The target was a bacterial polymer-forming cytoskeletal protein, or possibly one domain of it.

Target sequence: MSEGNPKGNLFVGAGVTANGTMTAPGLIVIDGAVDGVLNASAIDITRNGIVKGETTATNIRVAGQLMNTSTAHQSLLIEATGEVTGDITYGDLEIQKGGNISGTIISTPPKR

The starting point was a 64-residue minibinder: DPFFKHKLEIQNNILTLTRIDTGETLTLPDVTVRARNGTIRLRLDSGKVIVVEFKDNKMIVTEQ

Computed backbone of the complex, before any changes:
């Protein structure tokens, strides 16, 4: 029984295209393309990263593209190169100068 | 109504914030955006902060 390494991380590298549902208790880093469902404690979409589908985490950082539906239970940070579109739910939102956003934003998290 | 929907666009360093149910719109250049619990704080390059709240079908804009 292996109990010493509680964090699981996932990295989707540049040039990778992935489809499906990905769940990690730790950090998911997207430097490639994902179409599907992401669940993690933290999600980091790099400048090269493109995510479409449903993204849910406690904290989300976007330097690339994030589309469709996203939920950040605590914080969503859109960096200067980031572009977020679609339905967005957040606890805290910061958009750095240069970051782009377009879509419907719910200013308080919905009850679910 | 128990929630507020708004459209937020930032293109070419120009913010457009629209309350979807009323069409009420705020446009500002060169802002940094922070939002928490239905309050949107817009920091201008001058250091001025504009606070936007959505209340009673109105976008309430307050300079701090």
């Amino acid at each position: 029984m292996s109990e010493g390494n509680p964090k699981g991380n996932l990295f989707v590298g540049a040039g990778v295209t992935a489809n499906g549902t990905m769940t990690a208790p730790g950090l998911i880093v997207i430097d490639g393309a994902v179409d599907g469902v992401l669940n993690a404690s933290a999600i980091d979409i790099t400048r090269n990263g493109i995510v479409k589908g449903e993204t849910t985490a406690t904290n989300i950082r976007v330097a690339g593209q994030l589309m469709n539906t996203s939920t950040a239970h605590q914080s969503l940070l859109i960096e200067a190169t980031g572009e977020v579109t679609g339905d967005i739910t957040y606890g805290d939102l910061e958009i750095q100068k240069g970051g782009n956003i377009s879509g419907t934003i719910i200013s308080t998290p919905p009850k679910r | 109504d128990p929630f507020f929907k708004h459209k937020l666009e930032i293109q070419n360093n120009i913010l457009t914030l629209t309350r979807i149910d009323t069409g009420e719109t705020l446009t500002l250049p060169d802002v940094t955006v922070r939002a928490r619990n239905g309050t949107i704080r817009l920091r201008l390059d001058s250091g001025k902060v504009i606070v936007v709240e959505f209340k009673d079908n109105k976008m309430i804009v307050t300079e701090q």

The site lay near the target's C-terminus, where two strands, roughly Y90 to I95 and N100 to S107, were joined by a short loop running from Q96 to G99. Every structure here was computed, and the effect of each swap was inferred from how a predicted interface was rated, with nothing measured. At each step, swaps were made in the current lead and the variant was compared with it. The starting design, which served as the first lead, could not be placed reliably on the target.

## Step 1: N13→D

With N13→D in a binder loop, computed binding went down. The swap replaced a neutral amide with a negative charge of similar size. Neither version had a dependable placement, so no contact could account for the drop, and N13 stayed.

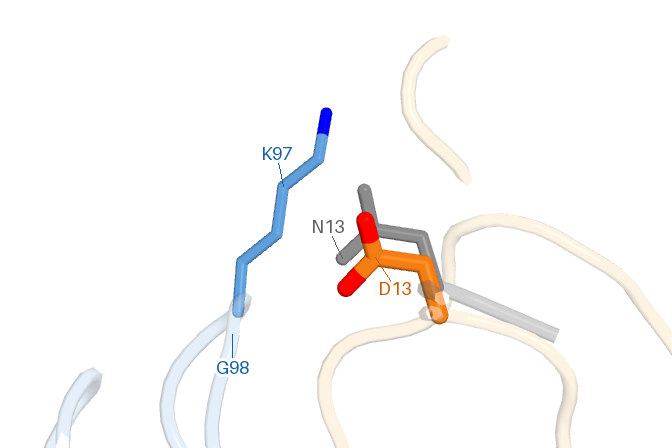
The binder's N13→D swap near target K97 and G98, with the old side chain gray, the new one orange and target residues blue. Only one of the repeated predictions is pictured each time, with dashes for its possible hydrogen bonds; only those that persist from model to model count as bonds in the text.

## Step 2: L8→G

L8→G, in the binder's first strand, reduced predicted binding. Glycine removes a hydrophobic side chain and loosens the backbone, both of which tend to be costly in a strand. That was only a plausible reason, because the docking was uncertain before and after. Leucine was retained.

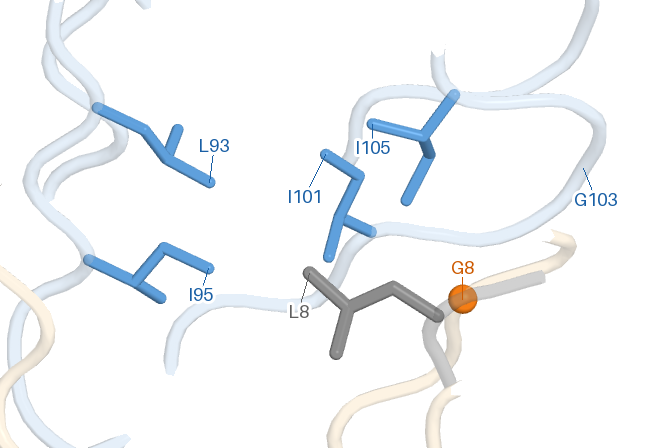
L8→G in the binder, shown with target L93, I95, I101, G103 and I105.

## Step 3: H6→K and E9→D

Two first-strand swaps, H6→K and E9→D, together sent computed binding down. One put a long cationic chain in place of a ring, and the other shortened an acid. With no trustworthy interface to inspect, neither could be singled out, and both were dropped.

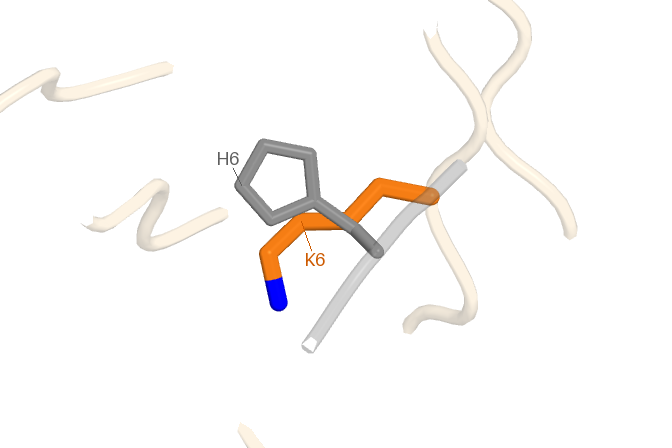
H6→K, with the old binder laid onto the new pose and no target residue near enough to draw.

## Step 4: F3→Y and L26→F

Pairing F3→Y in the first strand with L26→F in the third left predicted binding essentially unchanged. The added hydroxyl and the extra aromatic ring did not settle the binder on its target. The starting design remained the current lead.

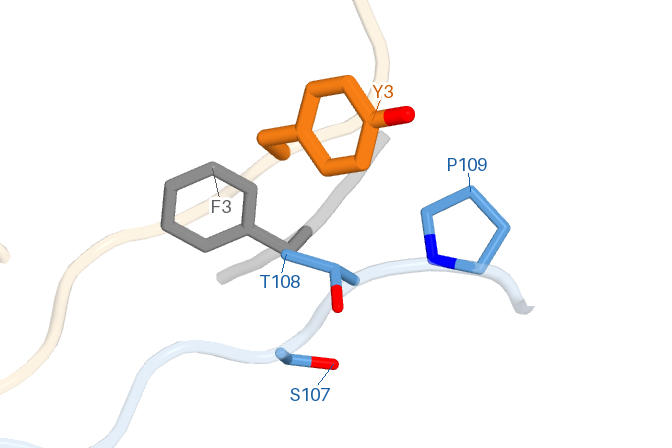
The binder's F3→Y swap beside target S107, T108 and P109.

## Step 5: I10→A and A35→V

When I10→A and A35→V were made together, predicted binding was reduced. The pair took hydrophobic bulk from the first strand and added some to the fourth. The complex was still poorly defined and the two effects could not be separated, so neither swap was kept.

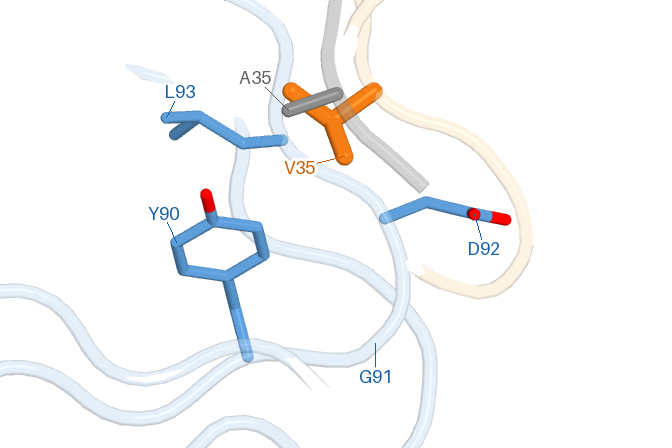
A35→V in the binder, with target Y90, G91, D92 and L93.

## Step 6: K5→H and H6→D

K5→H and H6→D came next, and computed binding went up. A credible complex now appeared. Binder H5 lay against target I106, while binder D6 rested on target I105 and shared a backbone hydrogen bond with it, as residues do when neighboring strands pair into a sheet.

Such a bond does not require any particular side chain, so the swaps may have helped by letting the strand sit in register. The gain belonged to the pair, and this variant became the current lead.

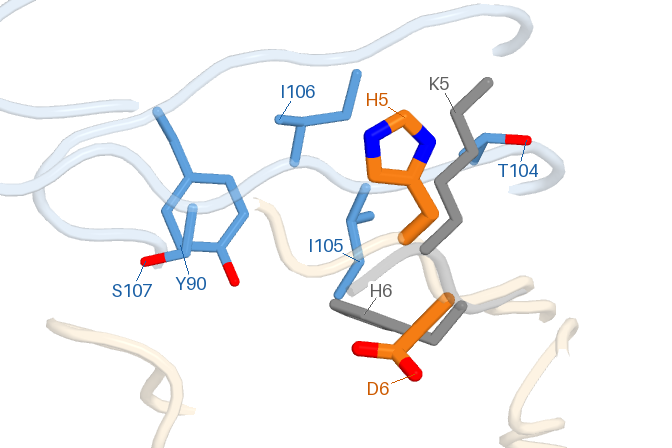
The binder's H6→D and K5→H swaps, with target Y90 and T104 through S107.

## Step 7: F3→Y and D6→Q

Predicted binding was improved by the combination of F3→Y and D6→Q. Binder F3 had only grazed target I106, and tyrosine made no lasting contact. Q6 preserved both the backbone bond and the packing that D6 had with target I105.

Glutamine is uncharged and generally suits a strand better than aspartate, which may have helped. The contacts did not explain the gain, however, or show which swap produced it. Both were carried forward.

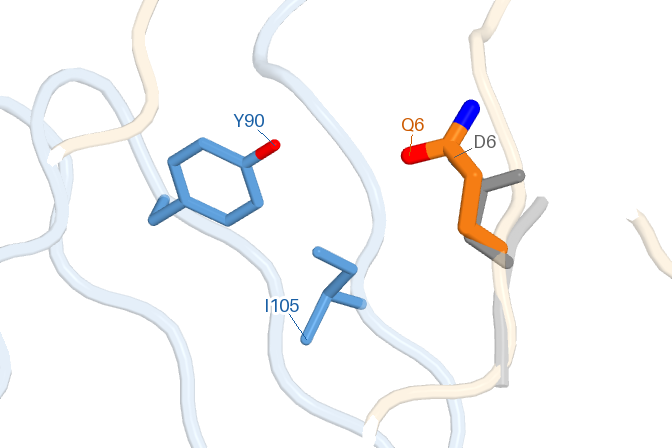
D6→Q in the binder, next to target Y90 and I105.

## Step 8: A35→M

After A35→M in the fourth strand, computed binding went down sharply. Binder A35 had nestled against target Y90 and L93, with a backbone hydrogen bond to L93. The methionine variant could no longer be placed reliably.

A space that suited a methyl group probably could not hold a long side chain without pushing the paired strands apart. The valine in step 5 was consistent with this, although it had not been tested alone. Alanine stayed.

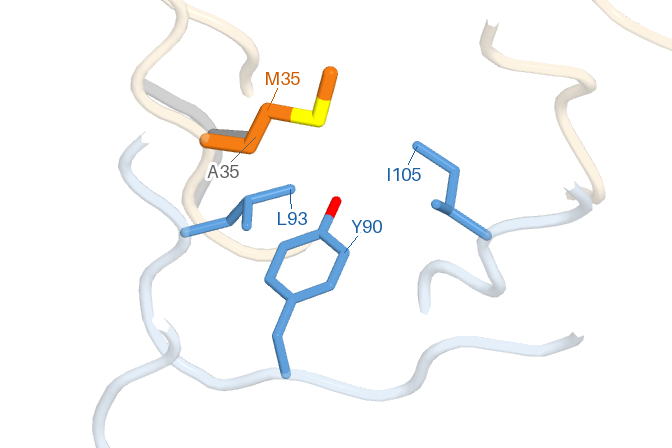
The binder's A35→M swap among target Y90, L93 and I105.

## Step 9: R36→M

R36→M caused a large reduction in predicted binding. Binder R36 had formed a salt bridge with target D92, and with methionine the whole placement became uncertain. Methionine offers a long chain but no charge, which suggested that the acidic D92 needed a positive partner here. The swap was discarded.

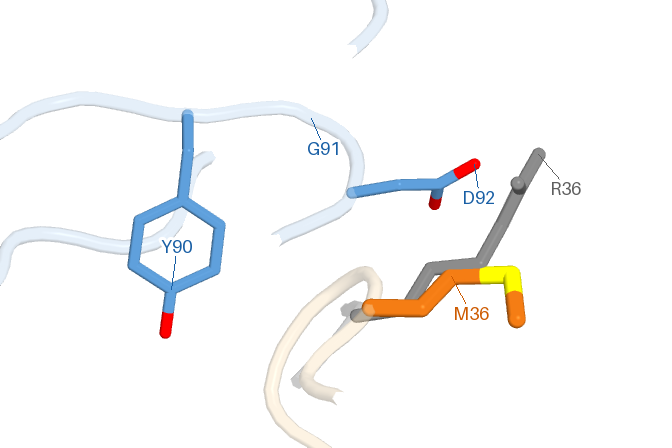
R36→M in the binder, shown with target Y90, G91 and D92.

## Step 10: V33→L

Computed binding went down steeply with V33→L, also in the fourth strand. Binder V33 had leaned on target I95 and hydrogen-bonded to it through the backbone. Leucine kept these interactions and also reached target L93, but binder A35 lost its own packing against L93.

The longer side chain may have crowded its neighbor's position, and it also lacked the beta branching that makes valine comfortable in strands. An added contact was thus no guarantee of a better fit. Valine was kept.

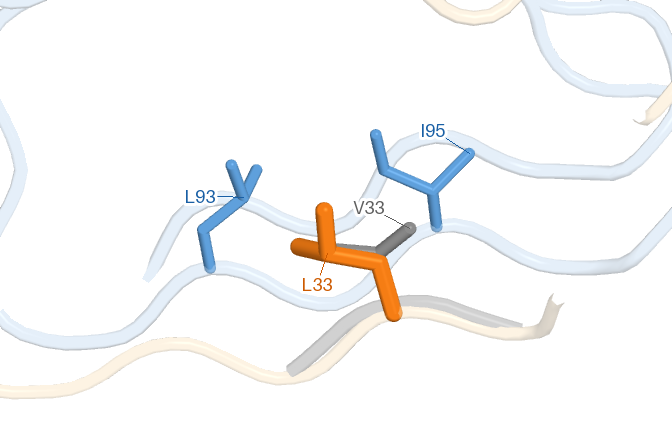
The binder's V33→L swap against target L93 and I95.

## Step 11: Q11→K

Q11→K, in the first strand, improved predicted binding. Binder Q11 had brushed target E83, N100 and I101, whereas lysine only brushed N100. Elsewhere, binder T32 came to rest against target K97.

No salt bridge to the new lysine appeared, so the benefit may have been indirect, through a small shift in how the binder sat. K11 joined the current lead.

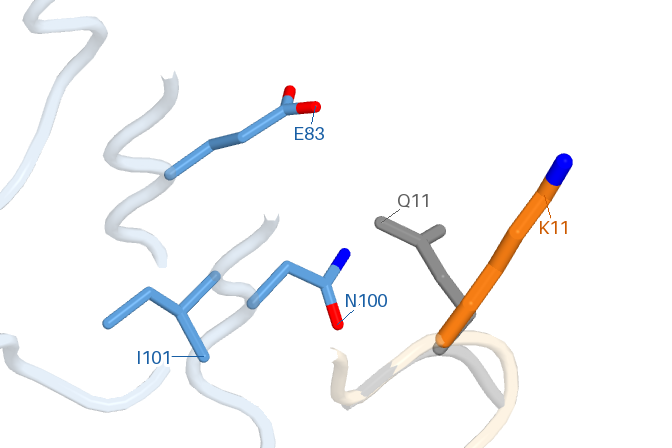
Q11→K in the binder, near target E83, N100 and I101.

## Step 12: L8→M and G38→L

With L8→M and G38→L together, predicted binding was greatly reduced. Binder L8 had been wedged against target I101 and I105, with a backbone bond to G103. In a loop, the backbone of binder G38 had hydrogen-bonded to target S107. The variant had no dependable placement.

Methionine might have filled the hydrophobic patch less snugly, or leucine might have denied the loop a shape available to glycine. Either or both could have been responsible, and neither was kept.

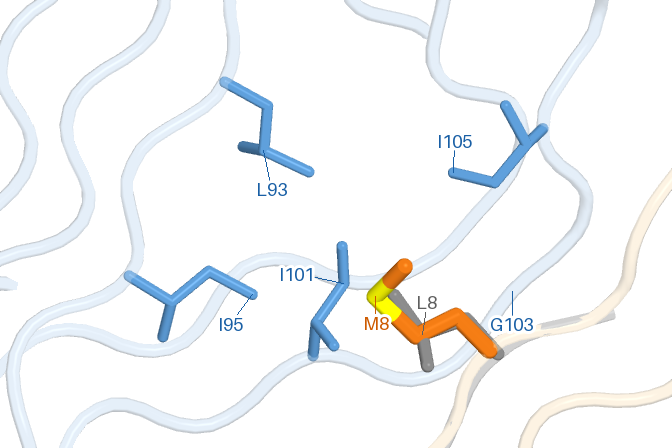
The binder's L8→M swap, with target L93, I95, I101, G103 and I105.

## Step 13: I20→L

I20→L, in a binder loop, sent computed binding far down. Both isomers made only glancing contact with target T104, but the packing of binder T32 on target K97 disappeared. The local contacts did not explain so large a loss, though the altered branching might have shifted the binder's fold. Isoleucine remained.

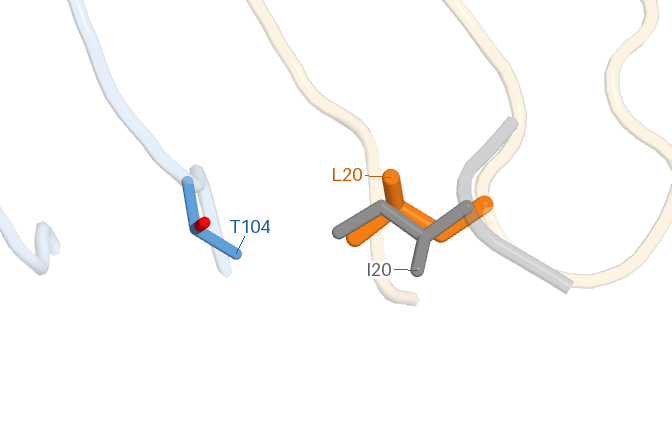
I20→L in the binder, beside target T104.

## Step 14: H5→K

H5→K restored the starting residue, and computed binding went up. Histidine and lysine both lay against target T104 and I106, so the contacts did not distinguish them. Lysine's flexible hydrocarbon stem may have fitted across those side chains more easily than a ring.

The result also showed that H5 was not needed to maintain the complex that emerged in step 6, at least once Y3, Q6 and K11 were present. This variant became the current lead.

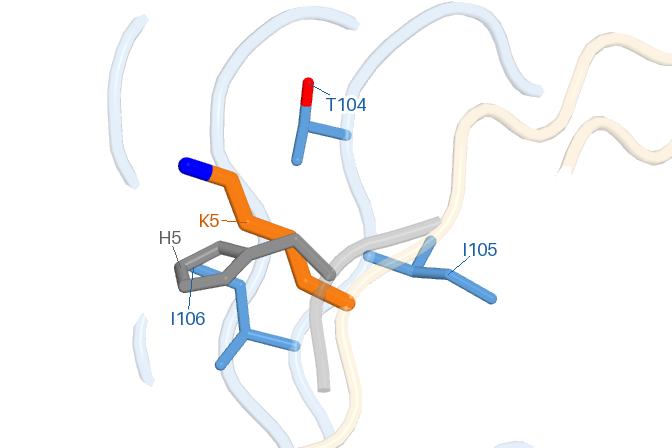
The binder's H5→K swap, with target T104, I105 and I106.

## Step 15: L26→F

Made alone this time, L26→F reduced predicted binding. Neither side chain held a contact with the target, so any cost probably arose within the binder's own packing. The neutral result in step 4 had come with another swap and an undefined complex, making it a poor guide. L26 was retained.

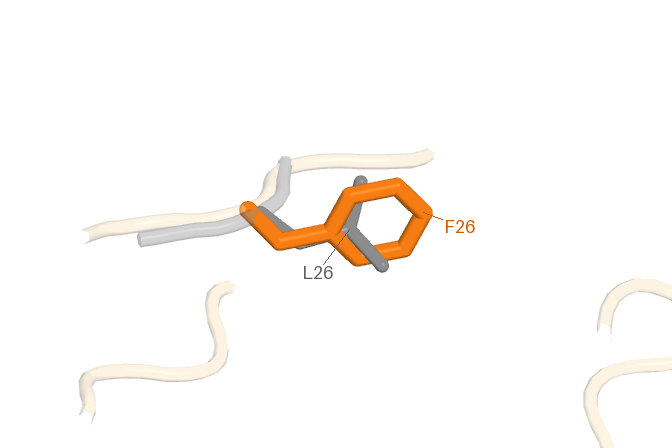
L26→F in the binder, with no target residue close enough to draw.

## Step 16: V49→I

For V49→I, in the binder's sixth strand, predicted binding was about unchanged. Both residues are hydrophobic and beta-branched, and neither engaged the target persistently. The current lead kept its valine.

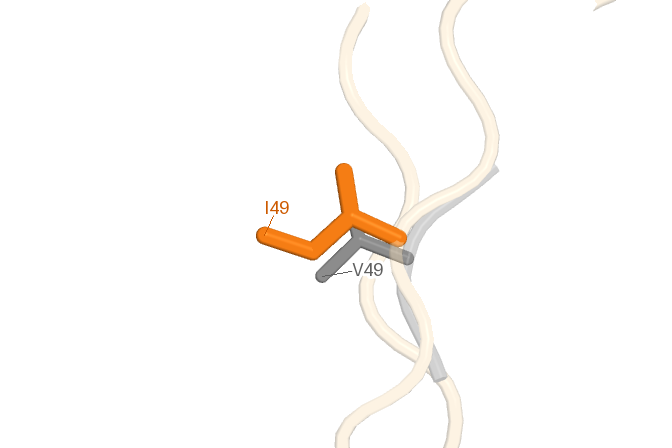
The binder's V49→I swap, too far from the target for any of its residues to be drawn.

## The resulting design

The best design overall came from step 14: DPYFKQKLEIKNNILTLTRIDTGETLTLPDVTVRARNGTIRLRLDSGKVIVVEFKDNKMIVTEQ

It differed from the start only by F3→Y, H6→Q and Q11→K, yet its predicted binding was greatly improved and its interface was modelled with confidence.

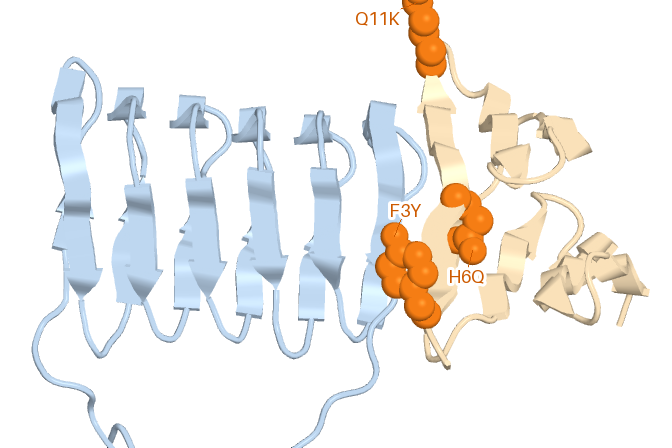
The whole final complex, with the target pale blue, the binder pale orange and the side chains that differ from the start as orange spheres.

## What this target wants

The predictions favored a binder that paired backbone to backbone with both target strands. Binder F4, Q6, L8 and I10 bonded to target S107, I105, G103 and I101, respectively, while binder V33 and A35 bonded to target I95 and L93.

Hydrophobic side chains of matched size accompanied this pairing: L8 against target I101 and I105, I10 against I95 and I101, the compact V33 against I95, and the small A35 against Y90 and L93. Lysine was preferred to histidine at binder position 5, and glutamine at position 6 and lysine at position 11 belonged to the best combination.

Complementary charges lined the edges. In the final model, binder R34 made the salt bridge to target D92, with R36 packed against the same residue, and binder D45 paired with target K97, which T32 also contacted. Binder G38 kept its backbone bond to target S107.

The predictions argued most strongly against enlarging binder positions 33 or 35, removing the charge at 36, changing L8 and G38 together, and exchanging I20 for leucine, even though that residue scarcely met the target.